Biochemist: A tryptophan on one strand stands out at this site on the target, a DUF4974 domain-containing protein from Paludibacter.

Target sequence: MNYRKWTLTFFFITTFTVAQSQNIGKTKLEWNYNGTLDNVLKAIGDDYNIHFVYDSLQLQNINVTYYAFEENTLSRLFDEWKNQWNLFSYVEKDRTVLITNKPLTHNERKERITELTKK

Starting minibinder: MEELVRLIFDGGLSEEERKAIGRELVEELERQIANTKDPEERQKIEEALNEFLNLHNRVKREQRAQ

Structure prediction before any mutation:
């Protein structure tokens, strides 16, 4: 019986996964944000040390208001953007969130981030 | 309006009481915006709401920097 071996592996994996989780989606927005989505993403990024990557033309004419008392999480905002404006949010490494106007595969996300950040 | 916002943070209120007051103020301003037909008056109320939101953020940041 190798209970100790796989028990330690499970505990280590679980502990490591929690320690490596950025929990960006669980981020609670404690400030008021009002303006274009482009400007709001900049403000949220500054407040929570999140690197949003997107094409600003794809966010044109989107205005949002989020009140501190609503206690929104970023995951709730990501869902709203998807449902309202067909914007897809991908949490990537190094506290980066890629926002696109179409679903992307893993390789397409990496290429898109490189393309948008080289400019 | 700055005096009102500072009282929210200096009055010894719980976090829940502070949220409730902020919610009530926002909801009242939104009701006034919805019920005001004159575009010029509506814009003044919208500007007041934006001012409240900016002041609320600023005062909260100042309090945390202490």
């Amino acid at each position: 019986m190798n209970y100790r071996k796989w028990t330690l592996t499970f505990f280590f994996i679980t502990t490591f996964t929690v320690a490596q989780s950025q929990n960006i989606g669980k981020t609670k927005l404690e400030w008021n944000y009002n303006g274009t989505l482009d400007n709001v993403l900049k403000a949220i990024g500054d407040d929570y040390n999140i690197h949003f990557v997107y094409d600003s033309l794809q966010l044109q004419n989107i205005n949002v208001t989020y009140y501190a008392f609503e206690e929104n999480t970023l995951s709730r905002l990501f869902d709203e953007w998807k449902n309202q404006w067909n914007l897809f949010s991908y949490v990537e490494k190094d506290r980066t969130v890629l926002i696109t106007n179409k679903p992307l595969t893993h390789n397409e996300r990496k290429e898109r981030i490189t393309e948008l950040t080289k400019k | 309006m700055e005096e009102l916002v500072r009282l929210i943070f200096d009055g010894g209120l719980s976090e829940e009481e502070r949220k409730a007051i902020g919610r009530e103020l926002v909801e009242e301003l939104e009701r006034q915006i919805a019920n005001t037909k004159d575009p010029e008056e509506r814009q003044k109320i919208e500007e007041a709401l934006n001012e409240f939101l900016n002041l609320h953020n600023r005062v909260k940041r100042e309090q945390r920097a202490q």

Structural biologist: That is Trp31, which faces the binder's third helix, while the target's Tyr67 and Phe69 meet the second. All structures and binding changes here are computed, not measured.

Biochemist: What does Leu53Tyr do, in the binder's third helix?

Structural biologist: Leu53 rests against the target's Asn32 and Tyr67, with a backbone hydrogen bond to Asn32. The modelled interface deteriorates sharply, leaving no reliable pose. Tyrosine is probably too bulky here.

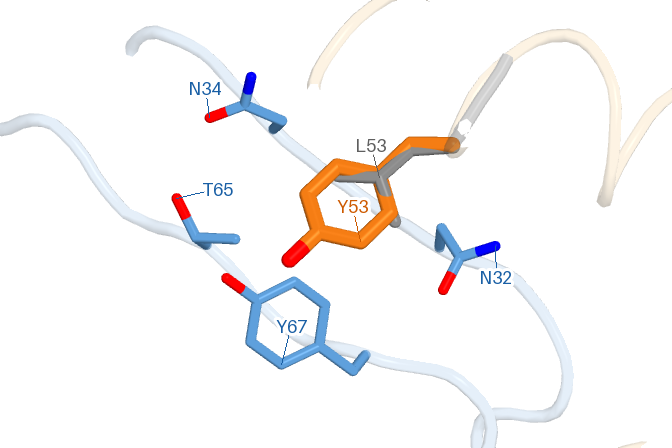
Leu53Tyr overlaid on the earlier pose near Asn32 and Tyr67, with the old side chain gray, the new orange and target residues blue. Here and below, any dashes link polar atoms that lie close in one sampled model; the text counts only contacts that most of the models share.

Biochemist: And Arg23Ala, in the second helix?

Structural biologist: Arg23 lies against the target's Phe69. Computed binding goes down, and the binder's placement becomes uncertain. Alanine presumably cannot cover the ring as a long arginine can.

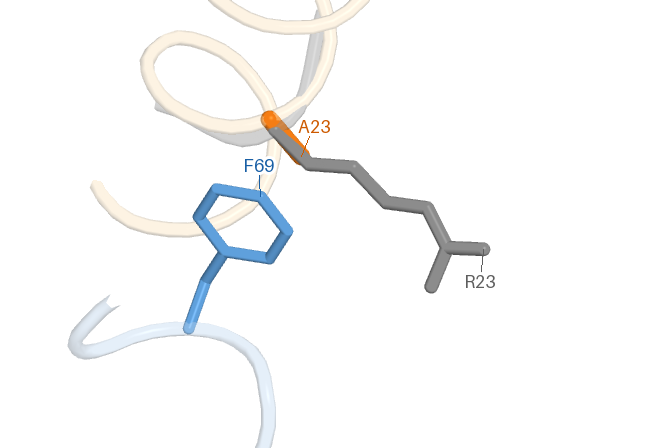
Arg23Ala beside the target's Phe69.

Biochemist: What about Asn57Leu?

Structural biologist: In the third helix, Asn57 touches the target's Trp31 and Asn32, hydrogen bonding to Asn32's backbone and side chain. The substitution is expected to hurt. No convincing pose emerges, plausibly because leucine, though similar in size, cannot make those bonds.

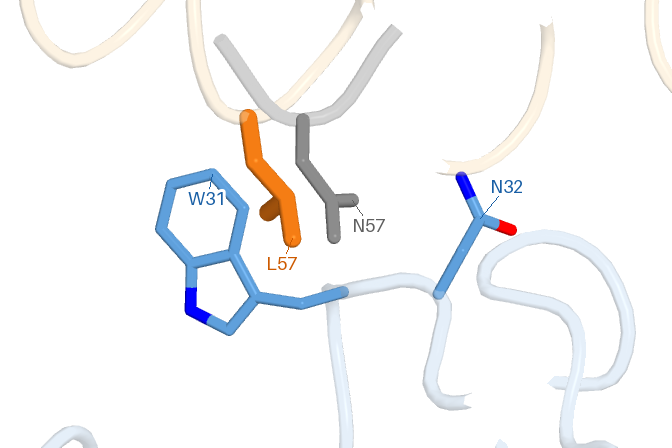
Asn57Leu overlaid on the earlier pose, by the target's Trp31 and Asn32.

Biochemist: How does Asn50Phe fare?

Structural biologist: Asn50, earlier in that helix, hydrogen bonds to the target's Asn34. The modelled interface improves, making this the baseline. Phenylalanine lies against Asn34, and the binder's Lys60 gains a salt bridge to the target's Glu30. Nonpolar packing may be worth more here than a hydrogen bond that water can also supply.

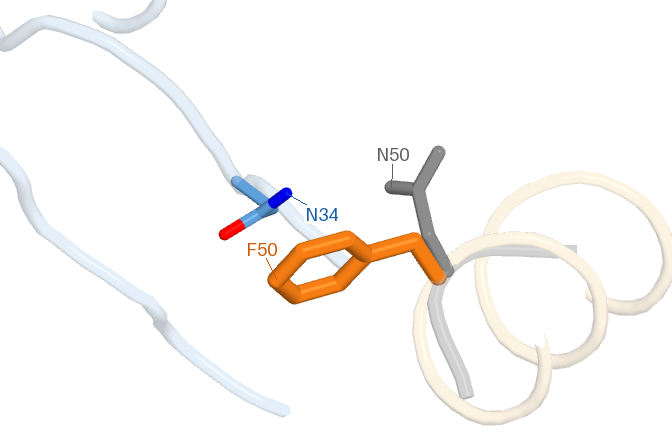
Asn50Phe beside the target's Asn34.

Biochemist: What happens with Arg61Asn?

Structural biologist: Arg61, late in the third helix, leans on the target's Trp31 and forms a salt bridge with its Asp47. This variant is strongly disfavored by the calculation and has no dependable pose. Short, neutral asparagine likely fills neither role.

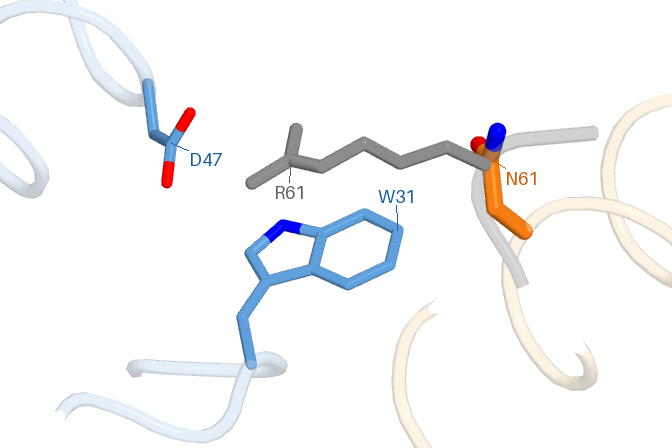
Arg61Asn with the target's Trp31 and Asp47.

Biochemist: And Arg61Lys + Arg64Gln?

Structural biologist: Both arginines contact the target's Trp31, with Arg61 pairing with its Asp47 and Arg64 with its Glu30. The combination is predicted to be deleterious, and the pose is unclear. Arginine's flat, charged tip may suit a tryptophan flanked by acids, but neither substitution can be blamed individually.

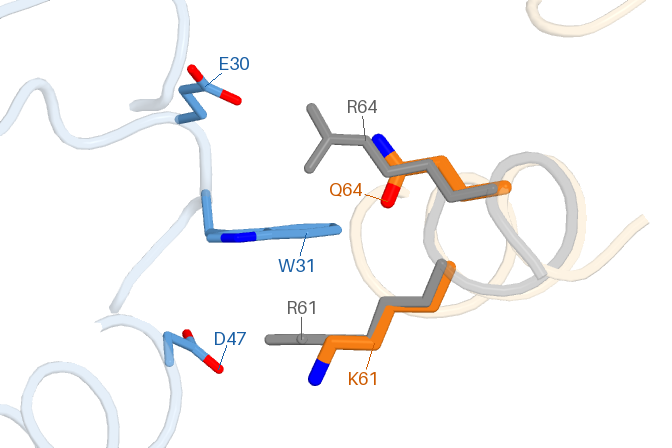
Arg61Lys + Arg64Gln around the target's Glu30, Trp31 and Asp47.

Biochemist: What does reversing a charge with Lys60Glu do?

Structural biologist: Lys60 touches the target's Trp31 and holds its Glu30 by a salt bridge and a hydrogen bond to the backbone. Computed binding falls. Glutamate keeps the Trp31 contact but loses both links to Glu30, which probably repels it.

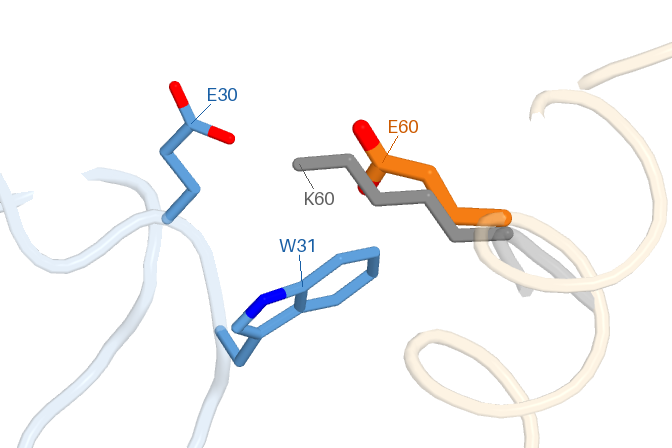
Lys60Glu near the target's Glu30 and Trp31.

Biochemist: How about Leu53Gly + Arg64Lys?

Structural biologist: Leu53 sits on the target's Asn32 and Tyr67, and Arg64 on its Glu30 and Trp31. The pair is expected to hurt badly, and no trustworthy pose remains. Glycine removes packing and tends to loosen helices, though lysine could share the blame.

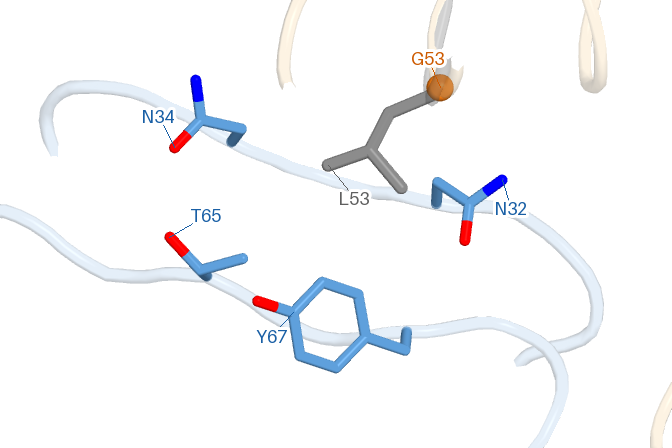
Leu53Gly overlaid on the earlier pose, near the target's Asn32 and Tyr67.

Biochemist: What of Arg23Phe + Val26Met, in the second helix?

Structural biologist: Both original residues touch the target's Phe69, and Val26 also meets its Tyr67. Computed binding drops steeply, with the docking left in doubt. Methionine may crowd the rings, or phenylalanine may replace arginine poorly; this variant cannot separate the two.

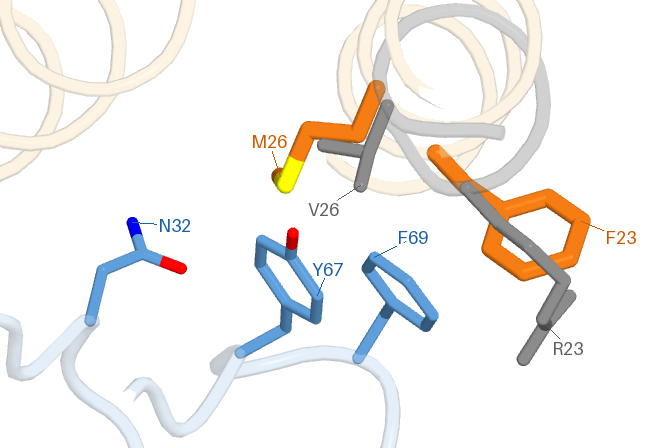
Arg23Phe + Val26Met by the target's Tyr67 and Phe69.

Biochemist: And Arg64Phe?

Structural biologist: Arg64 rests on the target's Trp31 and pairs with its Glu30. The calculation disfavors the substitution and settles on no clear pose. An aromatic ring apparently cannot make up for the lost charge.

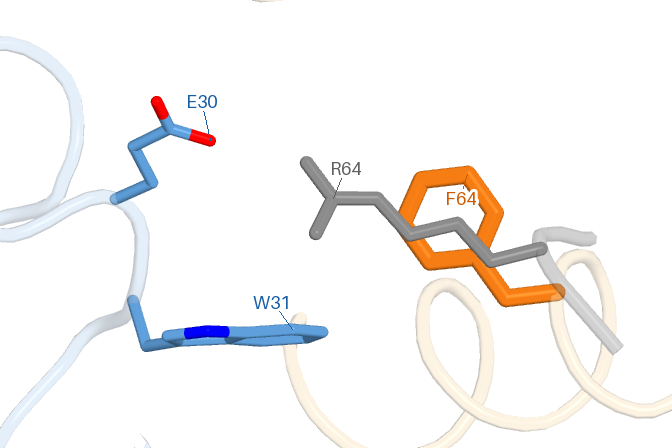
Arg64Phe beside the target's Glu30 and Trp31.

Biochemist: What does His56Trp give?

Structural biologist: His56, in the third helix, only grazes the target's Asn32. The modelled interface improves greatly, and this becomes the baseline. Tryptophan packs against the target's Phe69, while the binder's Arg23 gains a hydrogen bond to Phe69's backbone. The larger ring system likely buries aromatic surface that histidine misses.

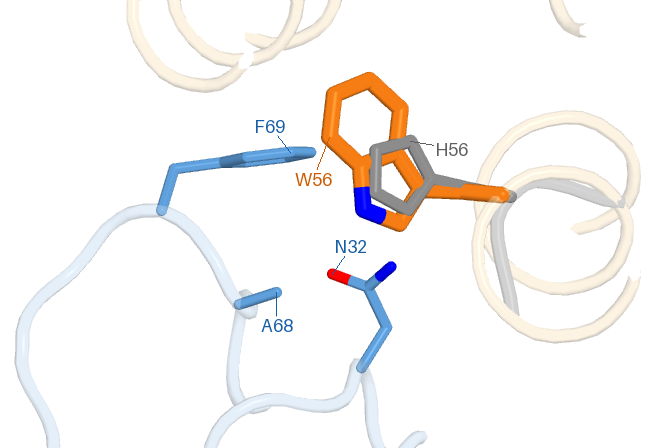
His56Trp among the target's Asn32, Ala68 and Phe69.

Biochemist: What about Val26Ala + Asn57Asp?

Structural biologist: Val26 contacts the target's Tyr67 and Phe69, and Asn57 its Trp31 and Asn32. The pair is predicted to be neutral, so the baseline stays. Aspartate, shaped like asparagine, keeps the hydrogen bonds to Asn32, while alanine retains only Phe69. The binder's Leu53 reaches Phe69 but loses its backbone hydrogen bond, and its Glu27 nears the target's like-charged Glu70. Gains and losses may cancel.

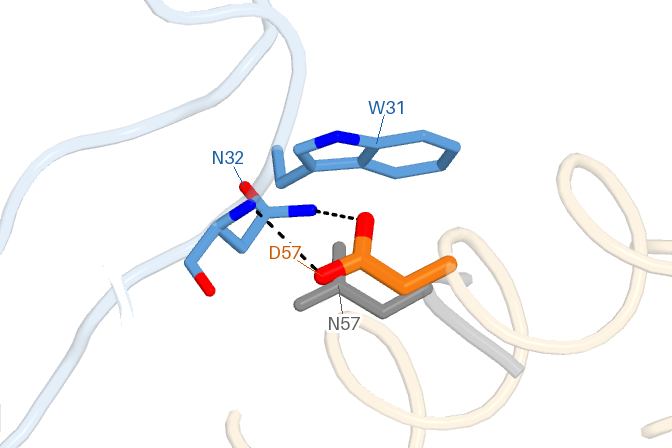
Asn57Asp with the target's Trp31 and Asn32.

Biochemist: And Gly11Ala, in the first helix?

Structural biologist: Gly11 has no lasting contact with the target. Computed binding goes down. Alanine makes none either, although the binder's Glu15 now approaches the target's Glu30. That repulsion might contribute, but direct contacts offer no explanation.

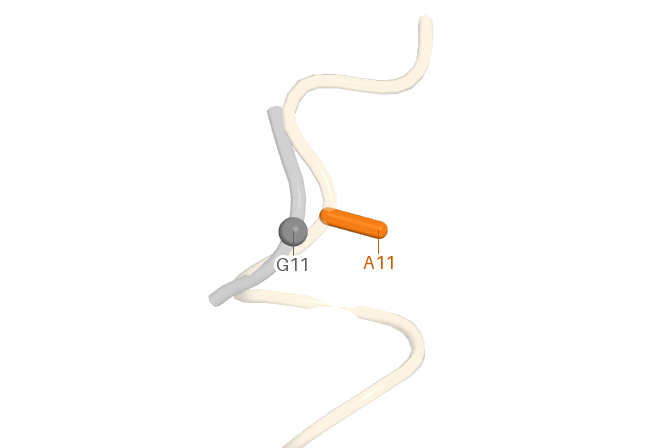
Gly11Ala, with no target residue close enough to draw.

Biochemist: How does Leu25Ile + Val26Ala compare?

Structural biologist: In the second helix, Leu25 makes no persistent target contact, while Val26 touches the target's Tyr67 and Phe69. Together the substitutions are predicted to be beneficial, and both enter the baseline. Isoleucine stays off the target, alanine touches both rings, and the binder's Leu53 adds a Phe69 contact. A smaller residue may allow a closer fit, but isoleucine could also matter.

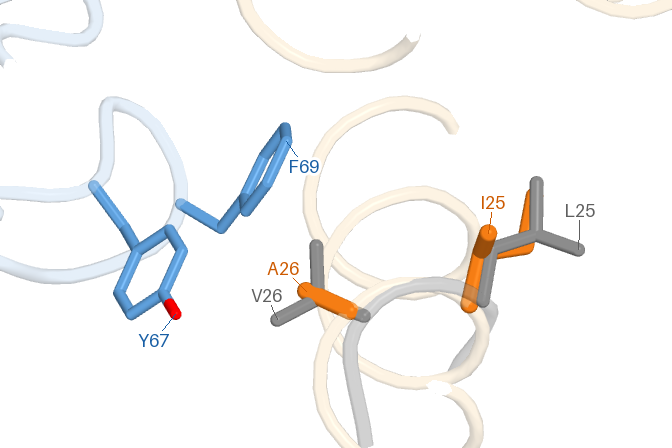
Leu25Ile + Val26Ala near the target's Tyr67 and Phe69.

Biochemist: What follows from Phe50Leu?

Structural biologist: Phe50 lies on the target's Asn34. Computed binding is essentially unchanged, and phenylalanine stays. Leucine also covers Asn34, though the binder's Ala26 loses touch with the target's Tyr67. Nonpolar bulk seems sufficient here, aromatic or not.

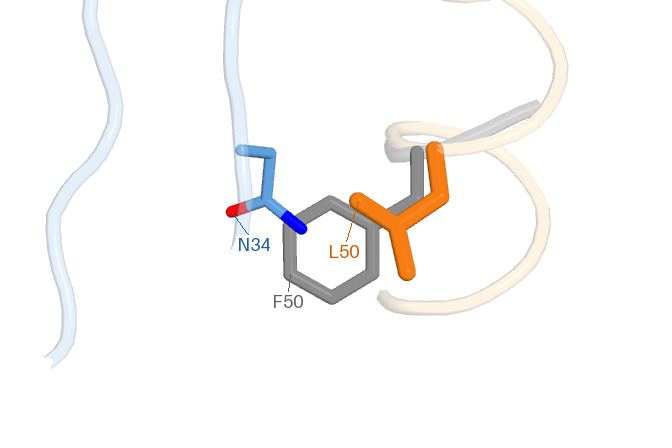
Phe50Leu beside the target's Asn34.

Biochemist: And Trp56Phe?

Structural biologist: Trp56 sits against the target's Phe69. The modelled interface deteriorates markedly. Phenylalanine still touches Phe69, so the contacts alone do not explain the drop. Given histidine's showing too, tryptophan's broader surface may be what counts.

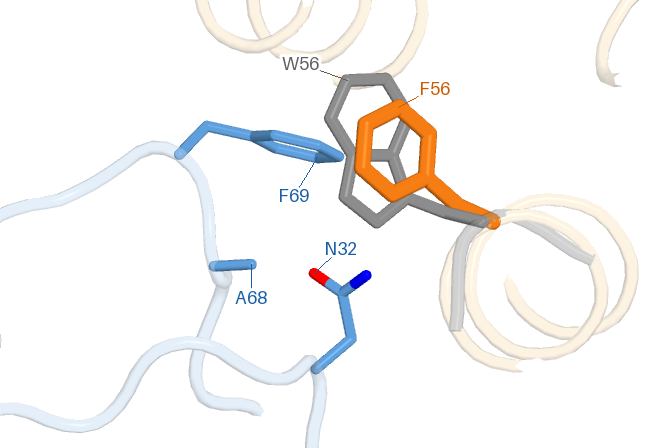
Trp56Phe among the target's Asn32, Ala68 and Phe69.

Biochemist: What does Arg64Gly do?

Structural biologist: It removes a side chain that meets the target's Glu30 and Trp31, and it is expected to hurt. Glycine holds neither, and the binder's Lys60 also loses its salt bridge to Glu30. The binder's Lys19 picks one up, but its Glu15 comes close to that same acid. Again, the positive charge at position 64 seems useful.

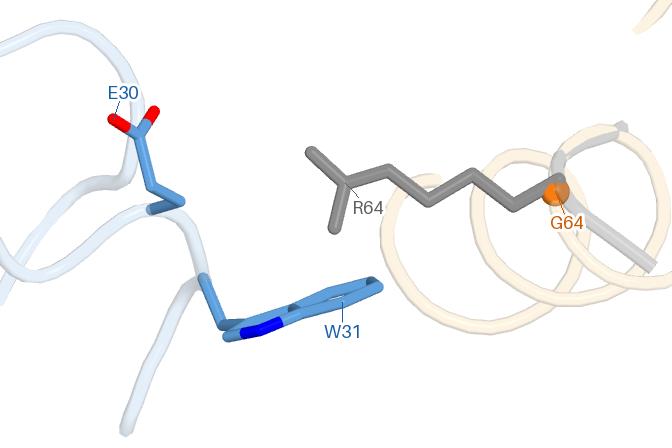
Arg64Gly by the target's Glu30 and Trp31.

Biochemist: How about Asn57Phe?

Structural biologist: Asn57 touches the target's Trp31 and hydrogen bonds to its Asn32. The substitution is predicted to be highly deleterious, with no credible pose. Like leucine, phenylalanine probably strands Asn32's polar groups, and it adds bulk besides.

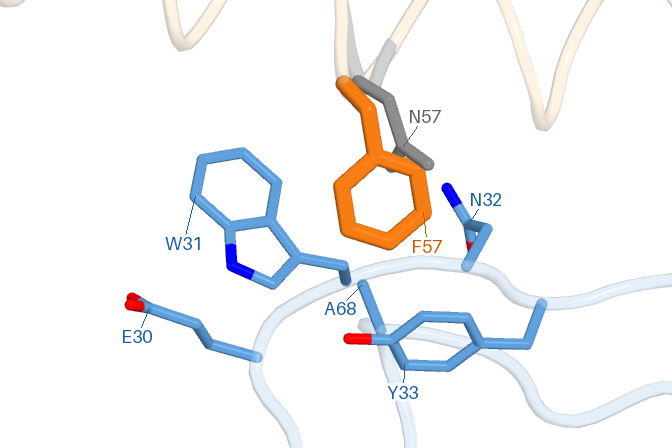
Asn57Phe overlaid on the earlier pose, near the target's Trp31 and Asn32.

Biochemist: And Leu53Gly alone?

Structural biologist: Leu53 now contacts the target's Asn32, Tyr67 and Phe69. Computed binding plunges, and the binder cannot be placed reliably. Glycine is thus enough to do the damage, likely through lost packing or a looser helix. With tyrosine also disfavored, a medium size seems to fit best.

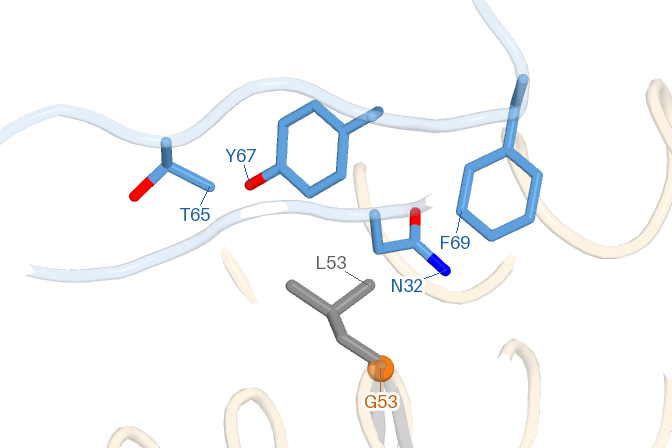
Leu53Gly overlaid on the earlier pose, by the target's Asn32, Tyr67 and Phe69.

Biochemist: Which design comes out best overall?

Structural biologist: The one carrying Leu25Ile + Val26Ala + Asn50Phe + His56Trp. Its predicted binding is far better than the starting design's, and its interface is modelled with confidence.

Final sequence: MEELVRLIFDGGLSEEERKAIGREIAEELERQIANTKDPEERQKIEEALFEFLNLWNRVKREQRAQ

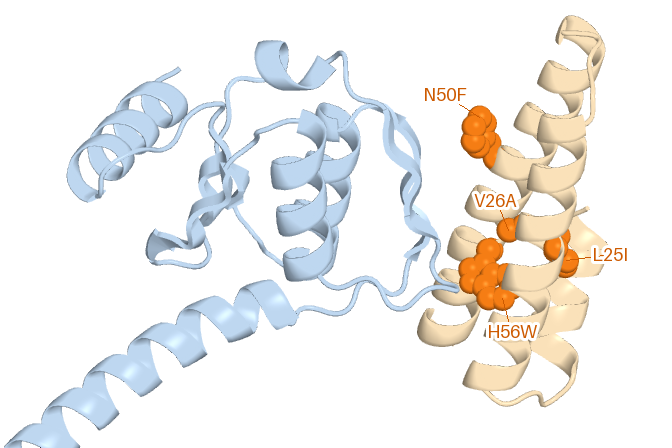
The final complex, with the target pale blue, the binder pale orange and side chains that differ from the start as orange spheres.

Biochemist: So what does this target want from a binder?

Structural biologist: The predictions favor enclosing the target's Phe69 with tryptophan at binder position 56, leucine at 53 and arginine at 23, with Lys19 and Phe52 alongside. Alanine suits position 26, at least together with Ile25, and the binder's own Glu30 hydrogen bonds to the target's Tyr67. Position 50 takes phenylalanine or leucine against the target's Asn34.

At position 57 they favor a compact hydrogen bonding partner for the target's Asn32: asparagine, or possibly aspartate. The binder's Lys60, Arg61 and Arg64 supply long, positive side chains that lie on the target's Trp31 and pair with its Glu30 and Asp47.

The calculations argue against neutralizing or reversing those charges, putting nonpolar residues at 57, using glycine or tyrosine at 53, shrinking 23 or 56, and replacing Gly11 with alanine.